An antibody Fv against an RNA-binding S4 domain protein

The binder covers a mixed surface of helices, strands and loops on an RNA-binding S4 domain protein from Hyphomicrobiales, with basic, acidic and nonpolar side chains close together. Every structure and binding outcome here is a computer prediction, not a measurement.

The target sequence, possibly one domain of the protein: MTERQRLDKWLWFARVVKTRTLAARLVTDGHVRLNSQKVTTPAKPIGAGDILTIALETKVRVLRVVAPGLRRGGYPEAKLLFEELTEDDAAVTKIPLEP

The starting design: VH: DVQLQESGPSLVKPSQTLSLTCSVTGDSISNDYWSWIRKFPGNRLEYMGYVHDEEDNYYNPSLKSRISITRDTSKNQYYLDLNSVTTEDTATYYCANATGYYWGQGTLVTVSA VL: DIVLTQSPATLSVTPGNSVSLSCRASQSIRKVLHWYQQKSHESPRLLIKYADRLASGIPSRFRGRGRGTRFRLSINSVETEDFGMYFCQQDFSSHKTFGGGTKLEIK

The two are predicted to dock like this:
């Protein structure tokens, strides 16, 4: 039911980053939050239902984990490991333009 | 603030190659998966494929012998080439990112002798 | 190919009333189904992701639900700006496919 996978390996399988080394660095540099809490341990186990907030160089991604990966496949396979939440929803403006 | 804009000819003769450009502003094209979608007369939508890098592309199997989707990161543009067009390729062509959050305005391409 | 069948093809509604649009998949796509709105002379606008997640900036009168092969889009208290085409799209398989659309028009 709740298979768990290392965060760094999952990020690589989900094609969030190009290499496992970059995945581990992204985590150790504090660019990933797991369920709203910063995580710096690349081996941190994650599983279905977890929410990741990932600060990439030019954008923020918010992903709900769906399943562990089996391999680093192409995007059609990788996209099924997560649900892409809107980064705009996570970063929605705090002030509307005009009331 | 990501914006996409299609450009290219509005009229193409049968048997020729349809070539379109999508210009992207507000994000680098290296940061996402970029798609082409077309809408036929009668409101039928067809996904054509995406480009990301040399190892991570996809083409609709019904088009795979005729289609090429490429990119030029220095111009922040990506392209559609559809060979050997017929009148059945008449459609409005859209560029969009793969998640569907950003779309171009669409460009009508008519294939007619 | 995964075929998406939308019904009805056309739905006439008086503003203020509520409607529900159906999308049925030829095989299970889990919840990997998205809904788009397209008004005349506009590009598609994402409404719902993953069957039931409201996209950014979409009013709460829109609601999606479903899983497997049966999905619905509901609009509570239709407003005049809601008239147009509605498409479901599956993103489960390598080859994305769209439904044939439902036209929502003023009664």

Numbering runs sequentially along each chain. Binder residues are marked VH or VL, and unmarked residues belong to the target. At the start, VH meets Arg15, Lys18, Lys59 and Tyr75, while VL lies along the stretch from Pro76 to Thr86. Each variant is built on the best design so far and compared with it.

1. Is VL valine 32 to arginine predicted to give a better, worse or equivalent binder? A better one. In CDR-L1, valine only grazes Leu80. Arginine lies against Lys79 and Leu80 and hydrogen bonds to the backbone of Lys79 and Phe82, so its reach and hydrogen bond donors probably suit this spot. Elsewhere, VL Lys49 gains a salt bridge with Asp89, while VH Tyr33 loses its hydrogen bond to Arg15. The replacement is kept.

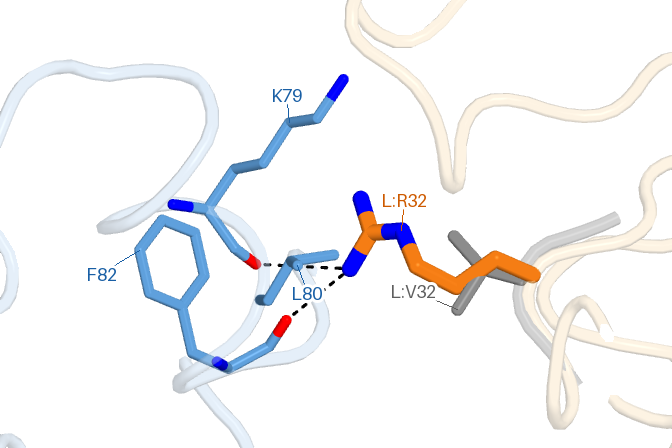
VL valine 32 to arginine beside Lys79, Leu80 and Phe82, with the old side chain gray, the new one orange and target residues blue. Here and below, any dashes link polar atoms that lie close in one sampled model; only those that persist from model to model count as bonds in the text.

2. Is binding predicted to improve with VH tyrosine 33 to asparagine, VL tyrosine 50 to valine and VL serine 94 to tyrosine? No, it is far worse, and no reliable bound structure emerges. The original residues meet Tyr75, Glu83 and Glu84, and Pro76, respectively. Removing two aromatic rings and adding bulk beside Pro76 could each hurt, but their effects cannot be separated.

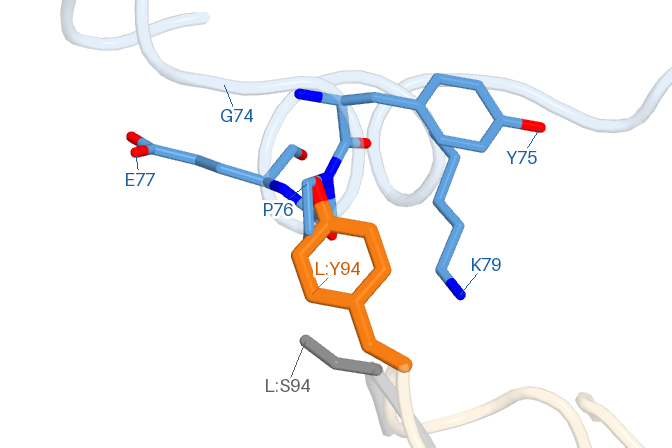
VL serine 94 to tyrosine, laid onto the earlier pose near Tyr75, Pro76 and Lys79.

3. Does VL lysine 49 to tyrosine reduce predicted binding? Yes, greatly, leaving the binder's placement uncertain. Though a framework residue, this lysine forms the salt bridge with Asp89. A neutral ring cannot supply that charge and may also fit poorly.

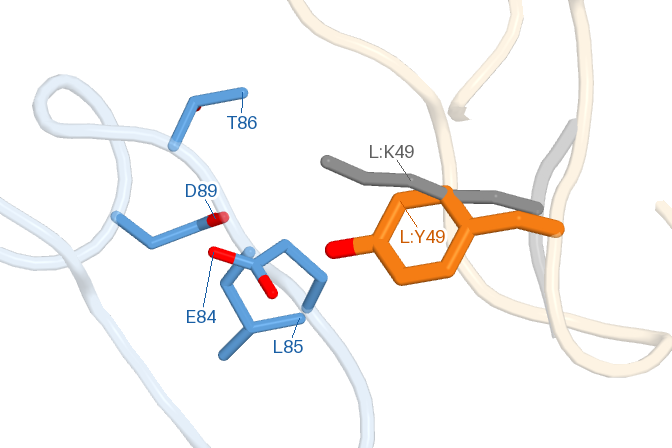
VL lysine 49 to tyrosine, laid onto the earlier pose near Glu84, Thr86 and Asp89.

4. Does VH glycine 100 to arginine make a weaker binder in the model? No, a stronger one. The CDR-H3 glycine has no lasting contact, and the arginine lands near the similarly charged Lys59, which does not explain the gain. The benefit may be indirect: VH Asp32 now forms a salt bridge with Lys59 and VH Ser30 a backbone hydrogen bond, although VH Asp56 loses its bridge to Arg15. The arginine is carried forward.

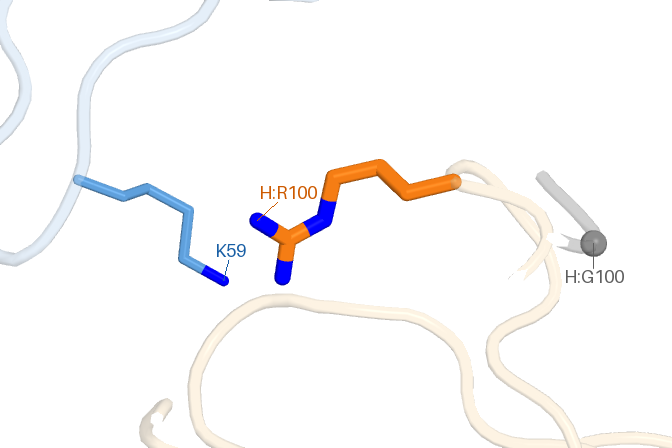
VH glycine 100 to arginine near Lys59, with the old binder laid onto the new pose.

5. How does a variant with VH asparagine 31 to serine, tyrosine 33 to tryptophan and glutamate 54 to tyrosine compare? Predicted binding is about the same. Serine brushes Lys59 as asparagine does, and tryptophan keeps a ring against Tyr75. The new tyrosine still touches Lys18 but gives up the salt bridge. Similar packing may be enough here, or the effects may cancel. None is kept.

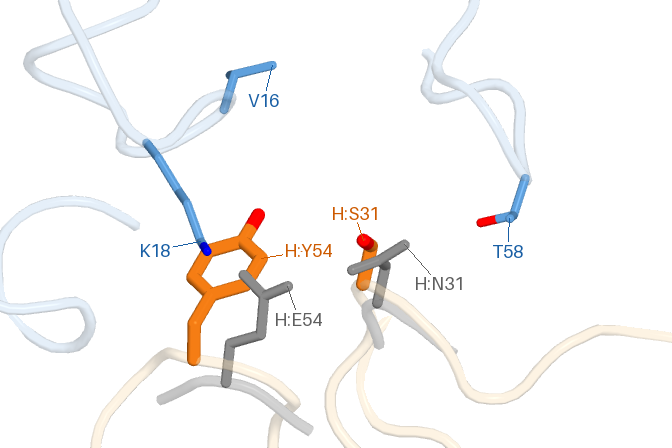
VH glutamate 54 to tyrosine and asparagine 31 to serine, with Val16, Lys18 and Thr58.

6. Does VH glutamate 55 to isoleucine give a better, worse or equivalent binder? A worse one, by prediction. This CDR-H2 glutamate forms a salt bridge with Arg15, whereas isoleucine finds no steady partner. Neighboring VH Glu54 also loses its packing against Lys18. This basic patch seems to want an acid facing it.

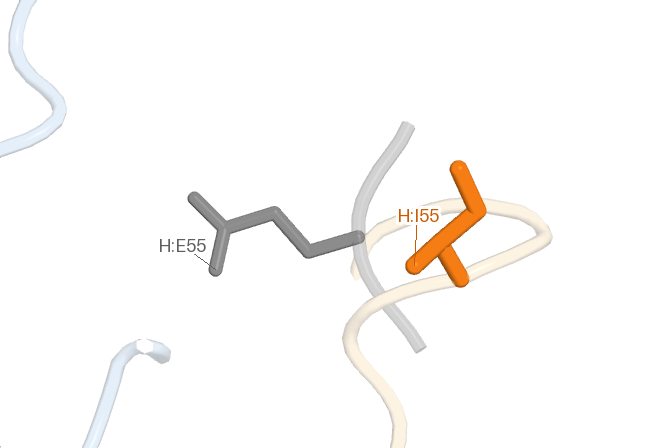
VH glutamate 55 to isoleucine, with the old binder laid onto the new pose and no target residue near enough to draw.

7. Is the target expected to be bound better with VL tyrosine 50 to asparagine? No, far worse, with no dependable pose. The CDR-L2 tyrosine rests against Glu83 and hydrogen bonds to the Glu84 backbone. Asparagine is polar too, but probably lacks the reach and flat surface to do both jobs.

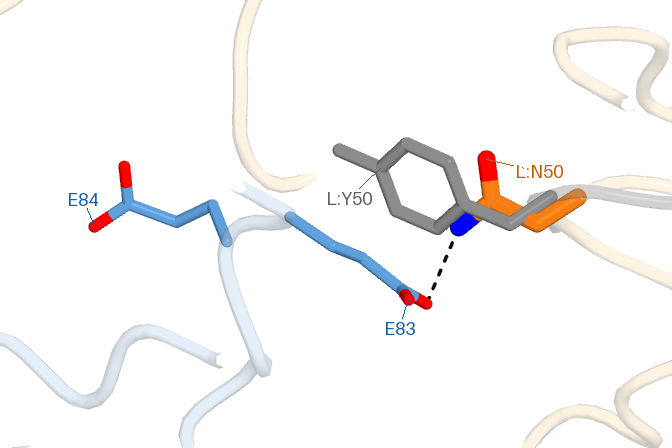
VL tyrosine 50 to asparagine beside Glu83 and Glu84.

8. Do VH glutamate 54 to aspartate, VH arginine 100 to glutamate and VL arginine 32 to lysine reduce modelled binding? Yes, sharply, and the complex cannot be placed with confidence. Together they shorten the acid that pairs with Lys18, reverse a charge near Lys59 and remove the guanidinium group that bonds to the Lys79 and Phe82 backbone. No single replacement can be blamed.

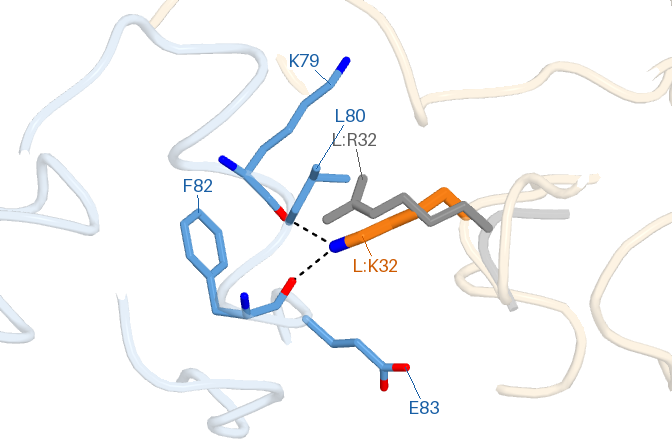
VL arginine 32 to lysine among Lys79, Leu80, Phe82 and Glu83.

9. Does VL arginine 32 to glutamate make a weaker binder? Yes, far weaker in the prediction, with no trustworthy pose. An acid might look suited to nearby Lys79, but arginine's hydrogen bonds go to the backbone, presumably to carbonyl oxygens. A carboxylate cannot donate to these and would tend to repel them.

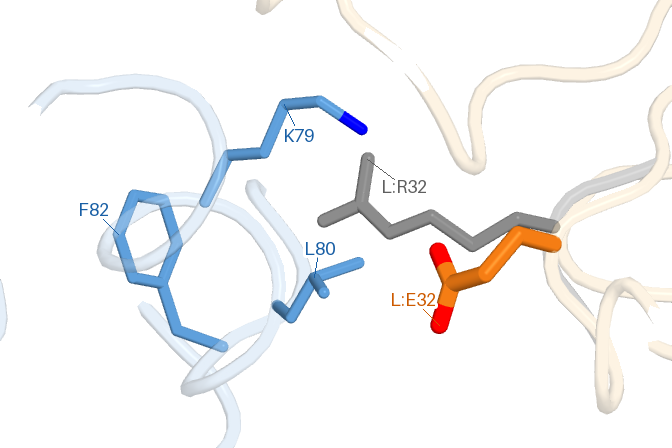
VL arginine 32 to glutamate beside Lys79, Leu80 and Phe82.

10. Is the VH aspartate 27 to tyrosine variant better, worse or the same? It is predicted to bind better. The CDR-H1 aspartate makes no stable contact, and tyrosine just reaches Lys59. VH Thr99 gains contact with Glu84, while VH Ser30 loses its bond to Lys59 and VL Ser94 its contact with Pro76. These small shifts do not clearly explain the gain. The tyrosine stays.

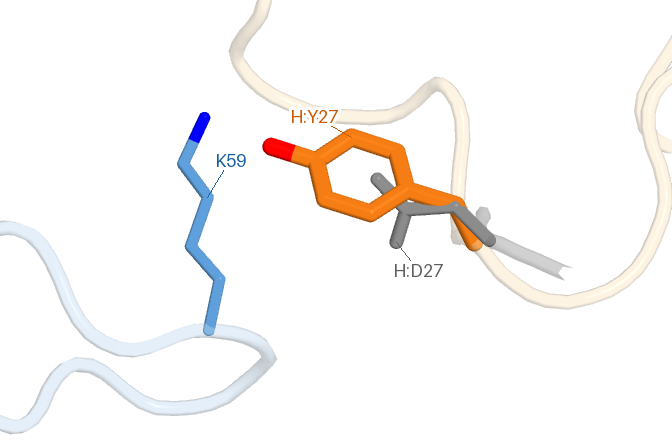
VH aspartate 27 to tyrosine near Lys59.

11. Is VL lysine 96 to tyrosine better, worse or equivalent for modelled binding? Roughly equivalent. The CDR-L3 lysine has no regular partner, and tyrosine only skims Tyr75 and Lys79, apparently too lightly to matter. At Glu84, a salt bridge from VH Arg100 takes the place of the VH Thr99 contact. The best design so far stands.

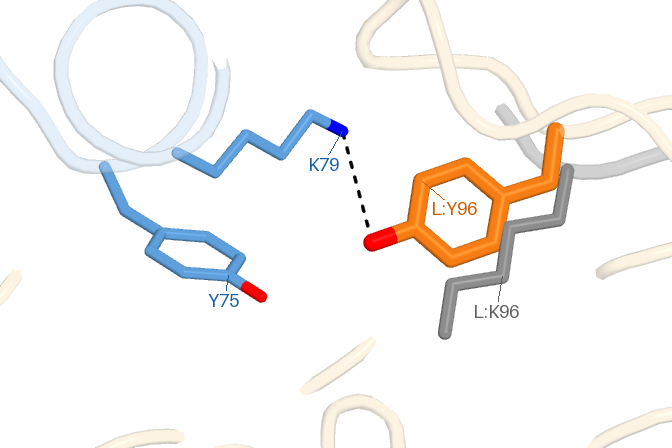
VL lysine 96 to tyrosine near Tyr75 and Lys79.

12. Does predicted binding improve with VL arginine 32 to glutamine? No, it worsens. Glutamine still lies against Leu80 but loses the Lys79 packing and the backbone hydrogen bonds. It can donate hydrogen bonds, yet is probably too short to make them here.

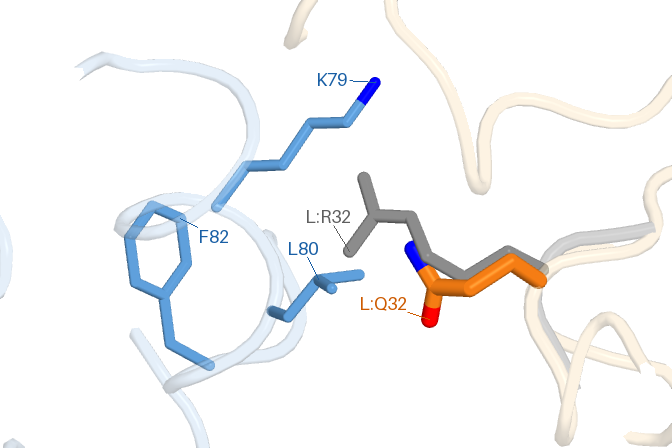
VL arginine 32 to glutamine beside Lys79, Leu80 and Phe82.

13. Does VL arginine 53 to serine reduce expected binding? Yes, it does. This CDR-L2 arginine sits uncomfortably close to Arg64 but also leans on Leu85. Serine removes the repulsion and the packing alike, keeping only a faint touch on Arg64. The lost bulk seems to cost more than the relief is worth.

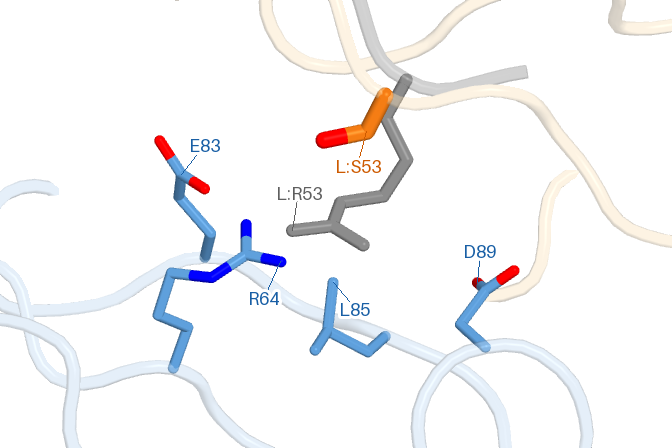
VL arginine 53 to serine among Arg64, Glu83, Leu85 and Asp89.

14. Do VL arginine 53 to leucine, histidine 95 to leucine and lysine 96 to tyrosine weaken the binder? No, it is predicted to be stronger. VL Leu53 removes the like charge near Arg64 and, unlike serine, has the bulk to pack, now against Asp89. VL position 95 has no steady contact before or after, and VL Tyr96, which changes little alone, again skims Tyr75 and Lys79. VL Leu53 is a plausible contributor but is never tested by itself. All three are kept.

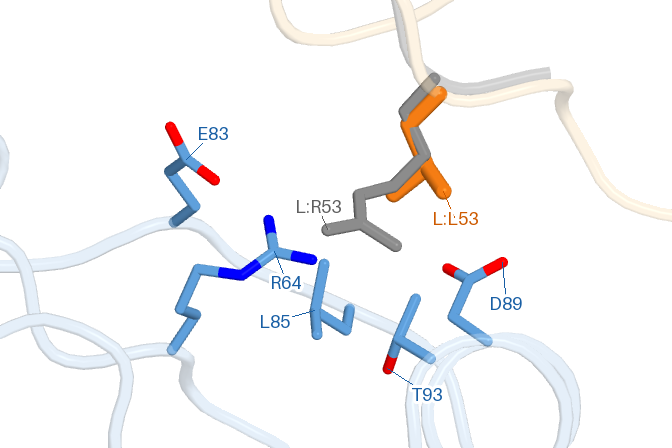
VL arginine 53 to leucine among Arg64, Glu83, Leu85 and Asp89.

15. How does the VH glutamate 54 to aspartate variant fare? Its computed binding is about the same. The shorter acid loses Lys18, and VH Glu55 lets go of Arg15, but VH Asp56 forms a salt bridge with Arg15 instead. The acids of this loop appear able to cover for one another. The glutamate remains.

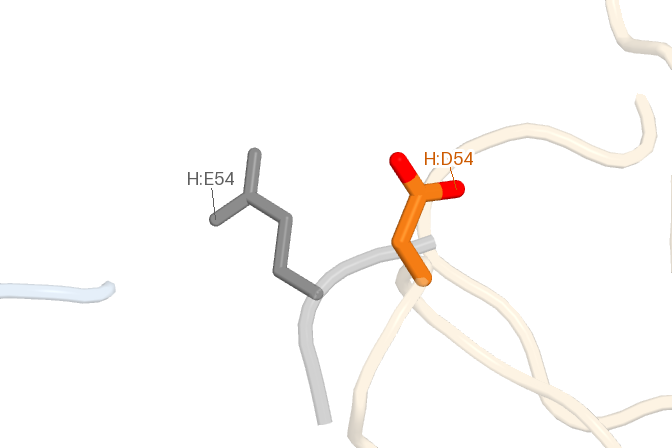
VH glutamate 54 to aspartate, with the old binder laid onto the new pose and no target residue close enough to show.

16. Do VH tyrosine 33 to lysine, VL arginine 30 to lysine and VL tyrosine 50 to tryptophan give a better, worse or equivalent binder? A far worse one, in the model. VH Lys33 still touches Tyr75, though without a ring, and VH Tyr50 loses its contact there. VL Lys30 drops arginine's hydrogen bond to the Leu80 backbone, and VL Arg32 now sits near the positive charge of Lys79. VL Trp50 preserves tyrosine's contacts with Glu83 and Glu84, which casts suspicion on the lysines without isolating either.

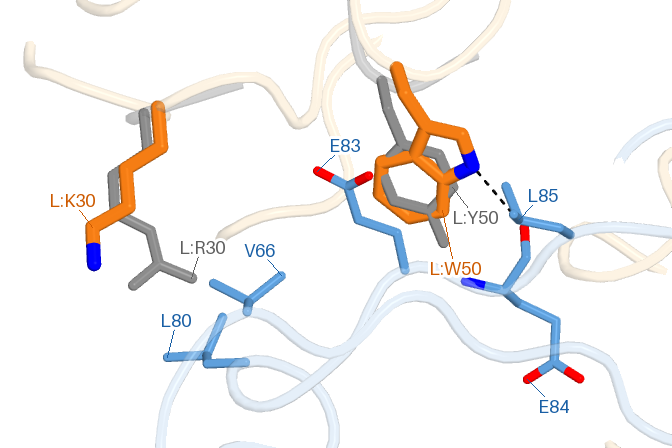
VL tyrosine 50 to tryptophan and arginine 30 to lysine, with Leu80, Glu83 and Glu84.

17. Is binding predicted to improve with VH asparagine 31 to aspartate? No, it is about the same. Both CDR-H1 residues make a backbone hydrogen bond with Lys59, and the added charge gains no salt bridge, so the side chain seems to matter little. The asparagine stays.

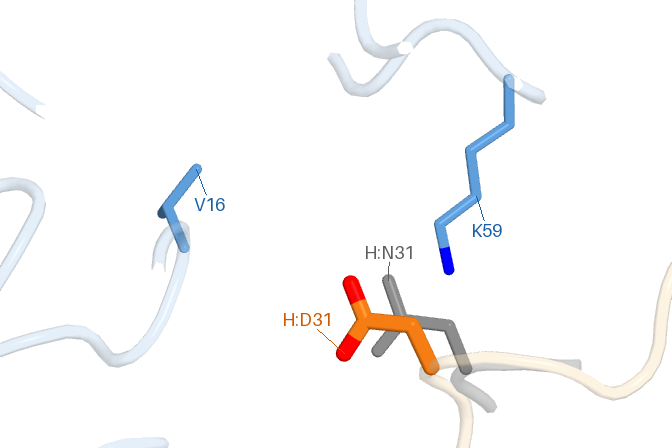
VH asparagine 31 to aspartate near Val16 and Lys59.

The best design overall is variant 14, predicted to bind far better than the start. It carries VH Tyr27 and Arg100 with VL Arg32, Leu53, Leu95 and Tyr96. In its confidently modelled interface, VH Arg100 hydrogen bonds to the Val60 backbone.

The final design: VH: DVQLQESGPSLVKPSQTLSLTCSVTGYSISNDYWSWIRKFPGNRLEYMGYVHDEEDNYYNPSLKSRISITRDTSKNQYYLDLNSVTTEDTATYYCANATRYYWGQGTLVTVSA VL: DIVLTQSPATLSVTPGNSVSLSCRASQSIRKRLHWYQQKSHESPRLLIKYADLLASGIPSRFRGRGRGTRFRLSINSVETEDFGMYFCQQDFSSLYTFGGGTKLEIK

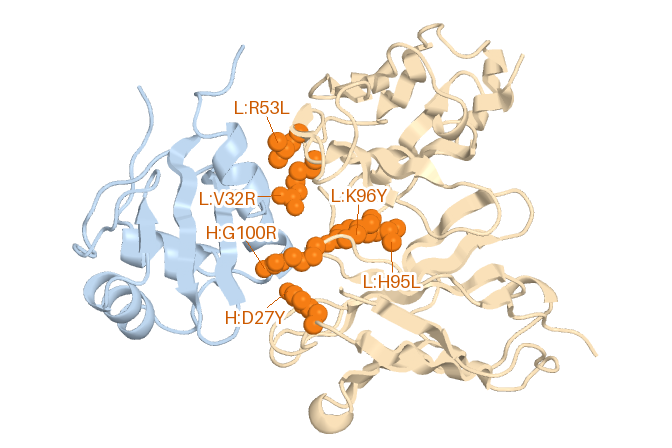
The final complex, with the target pale blue, the binder pale orange and side chains that differ from the start as orange spheres.

What does this target want from a binder? The predictions favor engaging its exposed backbone from Lys79 to Glu84, with arginine's long reach at VL 32 and tyrosine's ring and hydroxyl at VL 50, backed by a lysine at VL 49 facing Asp89. They also favor an acid at VH 55 for Arg15, arginine over glycine at VH 100 and tyrosine over aspartate at VH 27, the last two for unclear reasons. Evidence from combined replacements more tentatively supports a ring at VH 33 against Tyr75, arginine at VL 30 and a bulky, uncharged side chain at VL 53. VH 31, VH 54 and VL 96 tolerate some change. The predictions argue against an acid or a shorter side chain at VL 32, small residues at VL 50 or 53, and giving up the charge at VL 49 or VH 55.